The starting design was a nanobody directed at the competence protein ComFB from Arcobacteraceae, and it sat with all three CDR loops against a largely helical, acidic surface. Structures and binding changes alike were computational predictions, not measurements. Residues are numbered sequentially along each chain, not by an antibody scheme.

Target: MNVIEQLEKLLKTEVLIQVNEEIKVIEKFLLKQKDSEDLKVELDYMLDVKKYYEQVLLHIDKKILSEEDAVKILQDLEDMRDDEDDI

Starting nanobody: QVKLEESGGGLVQAGGSLRLSCAASGSLLGFIKVGWFRQAPGKEREFVADIETIDGDTYYADSVKGRFTIYRDNYKNTVYLQMNSLKPEDTAVYYCNAKAPYRRRHYWGQGTQVTVSS

Folding the sequences together gives this model.
């Protein structure tokens, strides 16, 4: 499986699922705390993340995402998971 | 490691023009957005403009709309802010900001001073 296919699979089967689940959790908390500025900021960030990865998938579908960029995005996703306590 | 290096600040007369540069140490596509904030003495840091890295959409604060233009050069991994029709009110330290799609991470440059004399 090439790097673009690996990235597409990761985004569809893991990343966007986790992002959507986190958005649902924040929305549930906002029902209890409708005026929380911290939760609104958090939601806005996660919506930006969702849009970013959806646009990456769109570029993969249109065959305009380069392998070099796919490697970089995939590395950042893997580093985020593996290197959270890198000191 | 992400590094953002601003340049292009300086002293300019009202009505003049200036171009700021923000050079990233890696690909711009690794960020959701790259853009500019500014902070004048005694004021809070405020949004100026940004560009979405994947689709290229741009956004501007109302106070700069029509006068400032943000754009990018993917070969140089650099985002530019062209500032025209400058006013004394535009005087501030301008900071480059890159928003990462992970860990709620924002990266900031050190800032570049823009001073507009009347």
């Amino acid at each position: 499986m090439n790097v673009i296919e690996q990235l597409e699979k990761l985004l569809k089967t893991e990343v966007l699922i986790q992002v959507n689940e986190e958005i649902k959790v924040i929305e549930k908390f906002l029902l209890k705390q409708k005026d929380s500025e911290d939760l609104k900021v958090e939601l806005d960030y996660m919506l930006d993340v969702k849009k970013y990865y959806e646009q990456v998938l769109l570029h993969i579908d249109k065959k305009i995402l380069s392998e070099e960029d796919a490697v970089k995005i995939l590395q950042d996703l893997e580093d985020m998971r593996d290197d959270e306590d890198d000191i | 490691q992400v590094k953002l290096e601003e340049s292009g600040g300086g002293l300019v007369q009202a009505g003049g023009s200036l171009r700021l540069s923000c050079a990233a140490s890696g690909s711009l596509l690794g960020f959701i957005k790259v853009g500019w904030f500014r902070q004048a003495p005694g004021k809070e840091r405020e949004f100026v403009a940004d560009i979405e890295t994947i689709d290229g959409d741009t956004y501007y604060a109302d106070s700069v709309k029509g006068r400032f233009t943000i754009y990018r050069d993917n070969y140089k991994n650099t985002v530019y802010l062209q500032m025209n029709s400058l006013k004394p009110e535009d005087t501030a330290v301008y900071y480059c900001n890159a928003k990462a799609p992970y860990r709620r991470r924002h990266y900031w440059g050190q800032g570049t001073q823009v001073t507009v004399s009347s």

The binder's I32, I54 and P101 gathered around target Y52, while CDR3 lay along target Y45 and reached toward an acidic loop. Each trial altered the reference, the best design up to that point.

The first trial made D57T in CDR2 and R103I in CDR3. D57 had grazed target K51, and R103 had hydrogen-bonded to the backbone of target M80 and D83. The modelled interaction got weaker. Neither new residue held a steady contact, and isoleucine, with no side-chain hydrogen-bond donor, probably suited the acidic loop poorly.

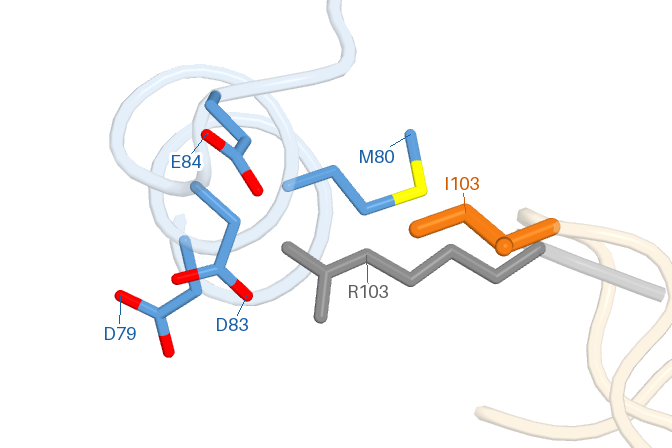
R103I near target M80, D83 and E84, with the old side chain gray, the new one orange and the target blue. Dashes in these pictures mark polar contacts in a single prediction; a bond that most other predictions lack is treated as absent in the text.

The second trial combined G30T in CDR1, where glycine had only brushed target Y52 and D76, with R103S at the same loop-binding arginine. Predicted binding was improved, and this became the reference. T30 rested against target D76, and S103 hydrogen-bonded to target E84. Added packing, a compact hydroxyl among the carboxylates, or both could have been responsible.

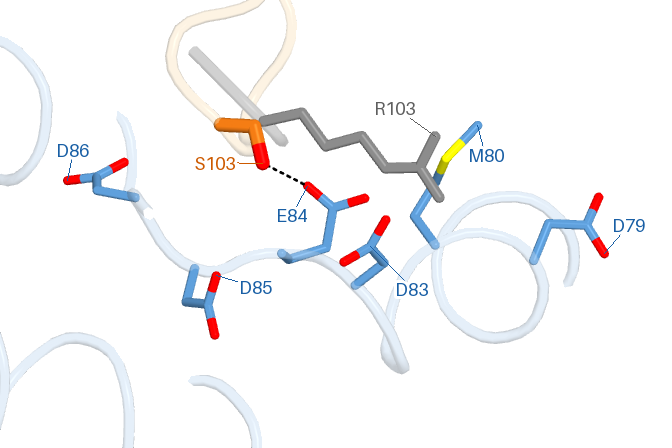
R103S beside target M80, D83 and E84.

Next came E52R and I54L in CDR2. E52 had formed a salt bridge with target K51, and I54 had lain against target Y52, Q55, V56 and H59. The variant was predicted to bind more tightly, and both changes were carried forward. In a shifted pose, R52 paired with target D48, which binder K99 released, and binder D55 bridged to target K51. L54 kept most of the old packing. The rearranged charge pairs may have fitted the helix better.

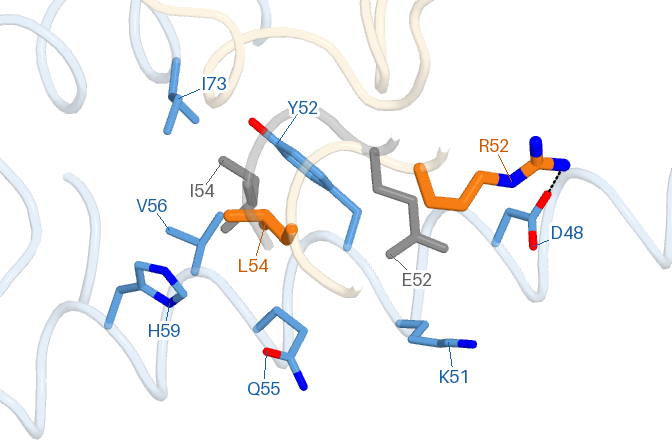
E52R and I54L with target D48, K51, Y52, Q55 and H59.

The fourth trial introduced R105K and H106N at two CDR3 positions with no steady target contact. The modelled interaction got stronger, making this the reference. K105 formed a salt bridge with target D79, while N106 only grazed target I87. The new charge pair was the likelier contributor, though it was not tested alone.

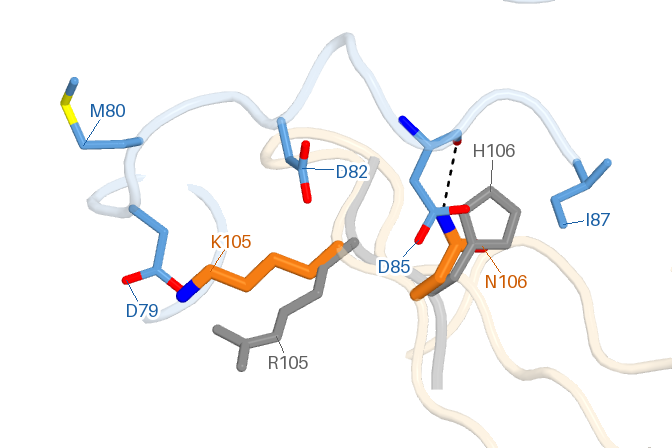
R105K and H106N near target D79 and I87.

L29I and N97Y followed. L29 had hydrogen-bonded through its backbone to target Y52, and N97 had no lasting contact. Predicted binding was greatly reduced. I29 kept its bond and Y97 found no partner, but the pose shifted, breaking hydrogen bonds from binder S27 to target D69 and from binder Y102 to target D76. The harm was perhaps indirect, through altered loop shape.

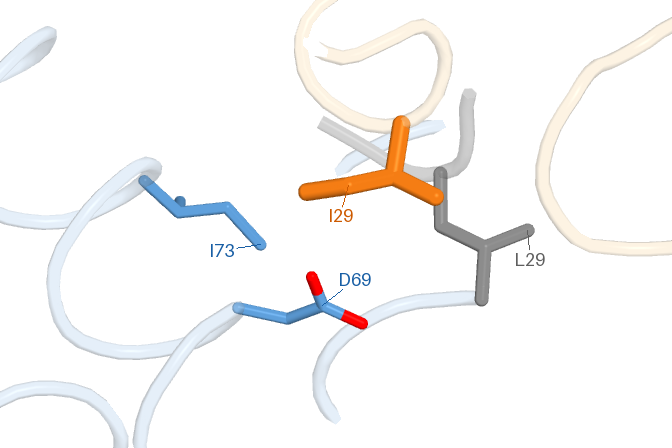
L29I beside target D69 and I73.

The sixth trial made I32L and R104G. I32 had nestled against target D48, V49 and Y52. R104 had lain on target Y45 and paired with E42, though close to the like-charged R81. The pair was expected to hurt binding. L32 lost target V49, G104 barely reached Y45, and binder A100 lost its backbone bond to that tyrosine. Poorer packing and the missing salt bridge were both plausible causes.

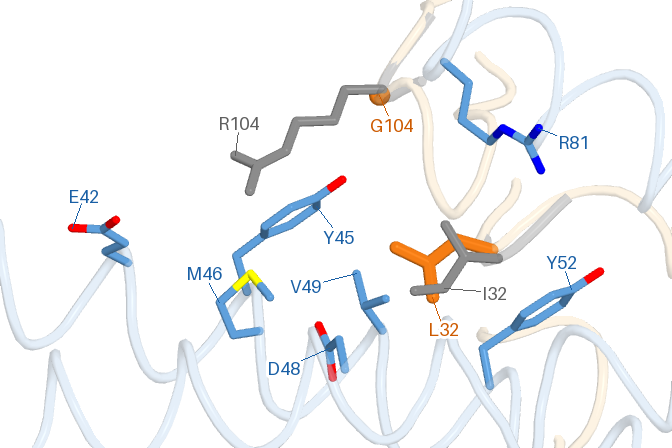
I32L and R104G with target E42, Y45, D48, V49 and Y52.

F31L and T53S replaced two residues that only skimmed target Y52. This variant was predicted to bind more weakly. The new side chains were just as peripheral, yet the pose moved and the hydrogen bonds of binder S27 and Y102 were again lost. The original residues may have supported the loops, but their own contacts did not explain the result.

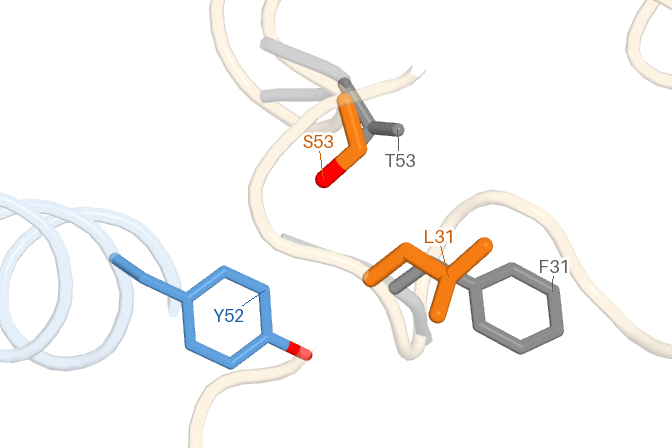
F31L and T53S near target Y52.

The eighth trial changed the same marginal threonine, as T53E, and made K99R, where lysine had leaned on target Y45. Predicted binding was reduced. R99 still lay on that tyrosine, E53 had no steady partner, and binder T30 even gained contacts, so the interface offered no clear explanation.

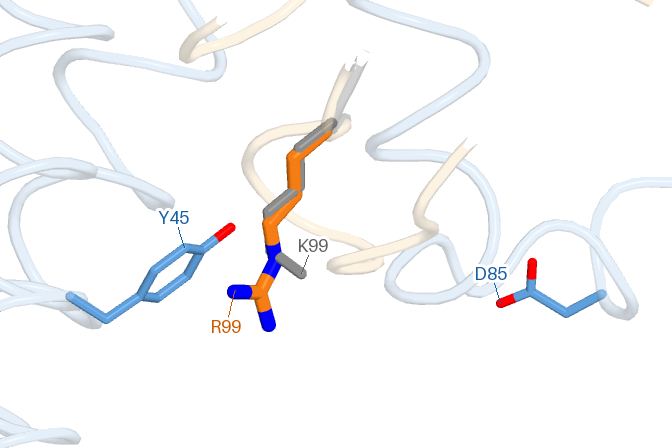
K99R with target Y45 and D85.

Then came T53R and L54R. Beside the lightly engaged T53, L54 had covered target Y52, Q55, V56 and H59. The modelled interaction became far weaker, and no reliable pose emerged from which to read contacts. Two long cations next to binder R52 may have been hard to accommodate on a partly nonpolar patch near target K51.

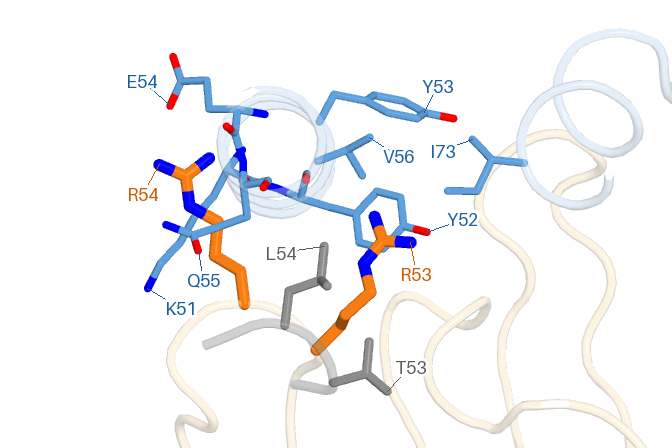
T53R and L54R laid onto the reference pose, near target K51, Y52, Q55 and V56.

The tenth trial paired D55S with R104G, at residues that had formed salt bridges with target K51 and E42, respectively. The changes were expected to hurt binding. S55 merely touched target Q55, G104 scarcely met target Y45, and binder K105 also lost its bridge to target D79. The loss of these charge pairs was the likely cost.

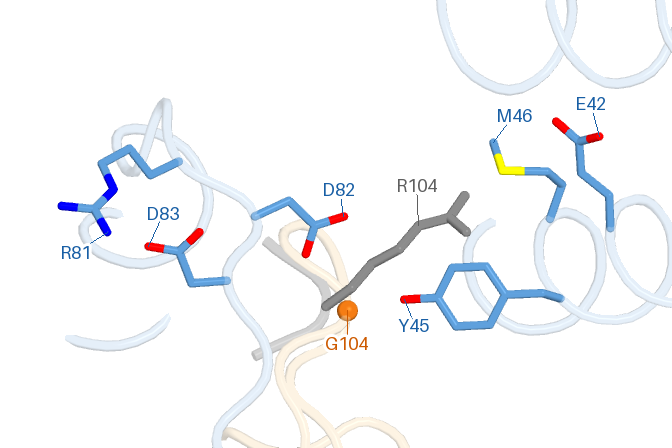
R104G with target E42, Y45 and R81.

S27R and F31M were both in CDR1, where S27 had hydrogen-bonded to target D69 and F31 had brushed target Y52. Predicted binding fell sharply. R27 lay against target K72, M31 stayed peripheral, and binder S103 lost a backbone bond to target D76. Trading a short hydrogen bond for a position beside another cation may have been unfavorable.

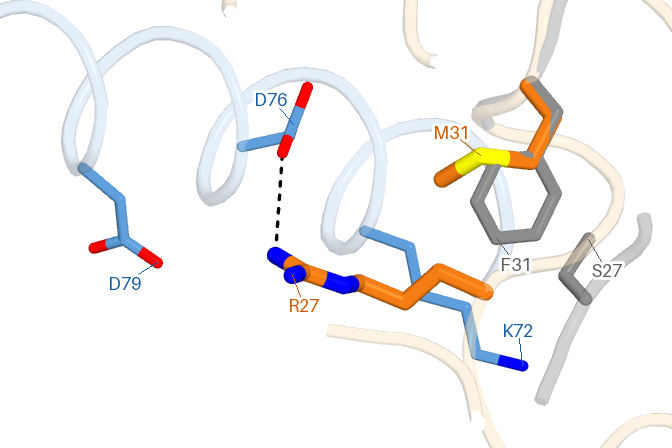
S27R and F31M near target K72 and D76, with the old binder laid onto the new pose.

The twelfth trial made T30Y and P101S. T30 had by now settled against target D69 and K72, while P101 had touched target Y52 and Y53 and bonded through its backbone to Y45. The variant was predicted to bind much more weakly. Y30 kept only K72. S101 added a hydrogen bond to target Y53, but binder Y102 and S103 both lost their backbone bonds to target D76. Tyrosine's bulk or the loss of proline's rigidity could have displaced CDR3.

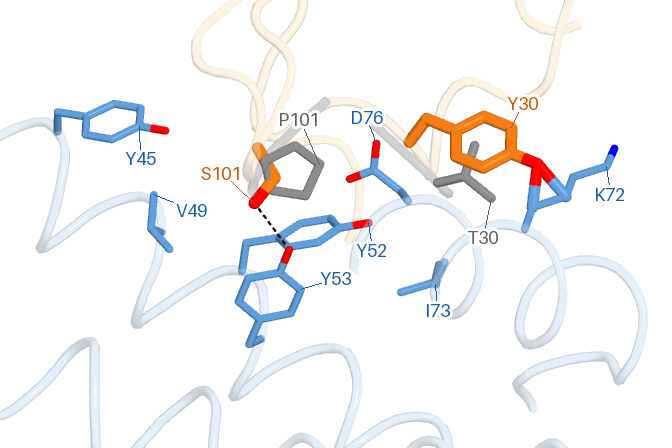
T30Y and P101S with target Y45, Y52, Y53 and K72.

F31L then returned with Y102S. F31 had hardly touched the target, whereas Y102 had lain against target D76 and L77, with a backbone bond to the former. The modelled interaction got weaker. L31 stayed marginal, and S102 hydrogen-bonded to target D76 and touched M80 but left L77. Binder S103 lost its own bonds to D76, so the new hydroxyl apparently did not make up for the ring.

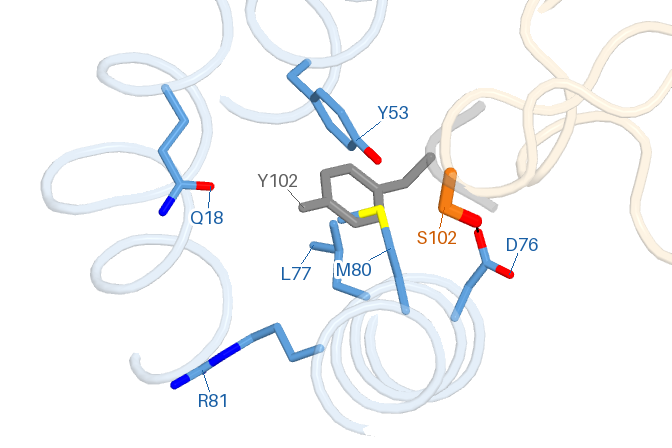
Y102S with target D76, L77 and M80.

The fourteenth trial combined P101A, at the proline among the target's tyrosines, with S103R. In the reference, S103 had hydrogen-bonded to target D76 and shared a backbone bond with D82. Predicted binding was much reduced. A101 kept proline's contacts, but the pose shifted and R103 only grazed target Y45. Arginine was probably too large for serine's place in this arrangement, and alanine may also have loosened the loop.

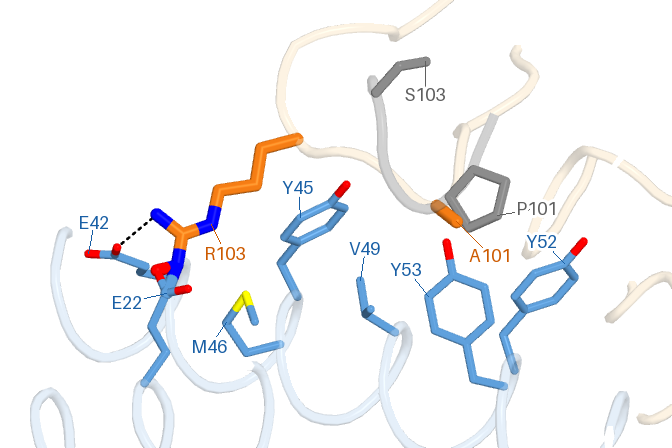
P101A and S103R with target Y45, Y52 and Y53.

L29V and I32V shortened two CDR1 side chains, at the backbone bond to target Y52 and the packing against target D48, V49 and Y52. They were expected to hurt binding. V29 kept its bond, but V32 did not reach target V49. Leucine had missed it too, suggesting that isoleucine's particular shape mattered.

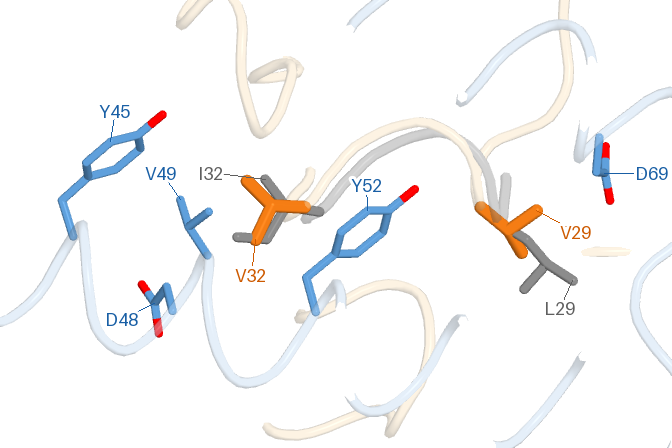
L29V and I32V with target D48, V49, Y52 and D69.

The sixteenth trial made Y102R and S103G, at the two residues bonded to target D76. The variant was predicted to bind more weakly. R102 rested on target M80, G103 made only glancing contacts, and binder K105 lost its salt bridge. Added positive charge seemingly could not replace well-placed hydrogen bonds, even on this acidic surface.

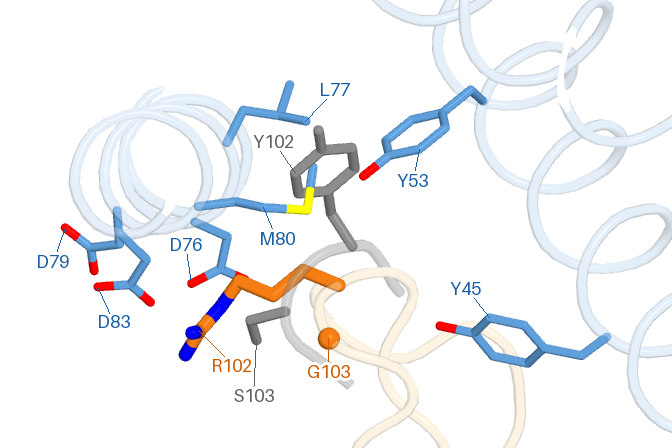
Y102R and S103G with target D76, L77 and M80.

The best design was the one from the fourth trial, carrying G30T, E52R, I54L, R103S, R105K and H106N. It was predicted to bind far more tightly than the start, with a confidently modelled interface in which framework F37 and W108 also touched target I87.

Final nanobody: QVKLEESGGGLVQAGGSLRLSCAASGSLLTFIKVGWFRQAPGKEREFVADIRTLDGDTYYADSVKGRFTIYRDNYKNTVYLQMNSLKPEDTAVYYCNAKAPYSRKNYWGQGTQVTVSS

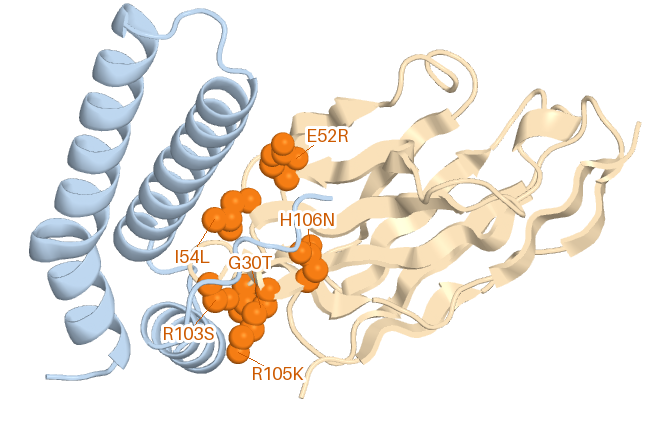
The final complex, with the target pale blue, the binder pale orange and the changed side chains as orange spheres.

Since changes came in pairs, the preferences at individual positions remain inferences. The predictions favor closely fitting nonpolar side chains around target Y52, supplied by binder I32, L54 and P101, with CDR3 held along target Y45 and binder Y102 covering target L77. They favor small hydroxyl residues at binder 27, 30 and 103, facing target D69, K72 and D76. Charges do best with a specific partner: binder R52 with target D48, D55 and D57 with target K51, R104 with target E42, and K105 with target D79. The predictions disfavor bulky replacements for those small residues, arginines at binder 53 and 54 together, glycine at 103 or 104, and loss of P101. Even the lightly engaged F31 and T53 appear best left alone.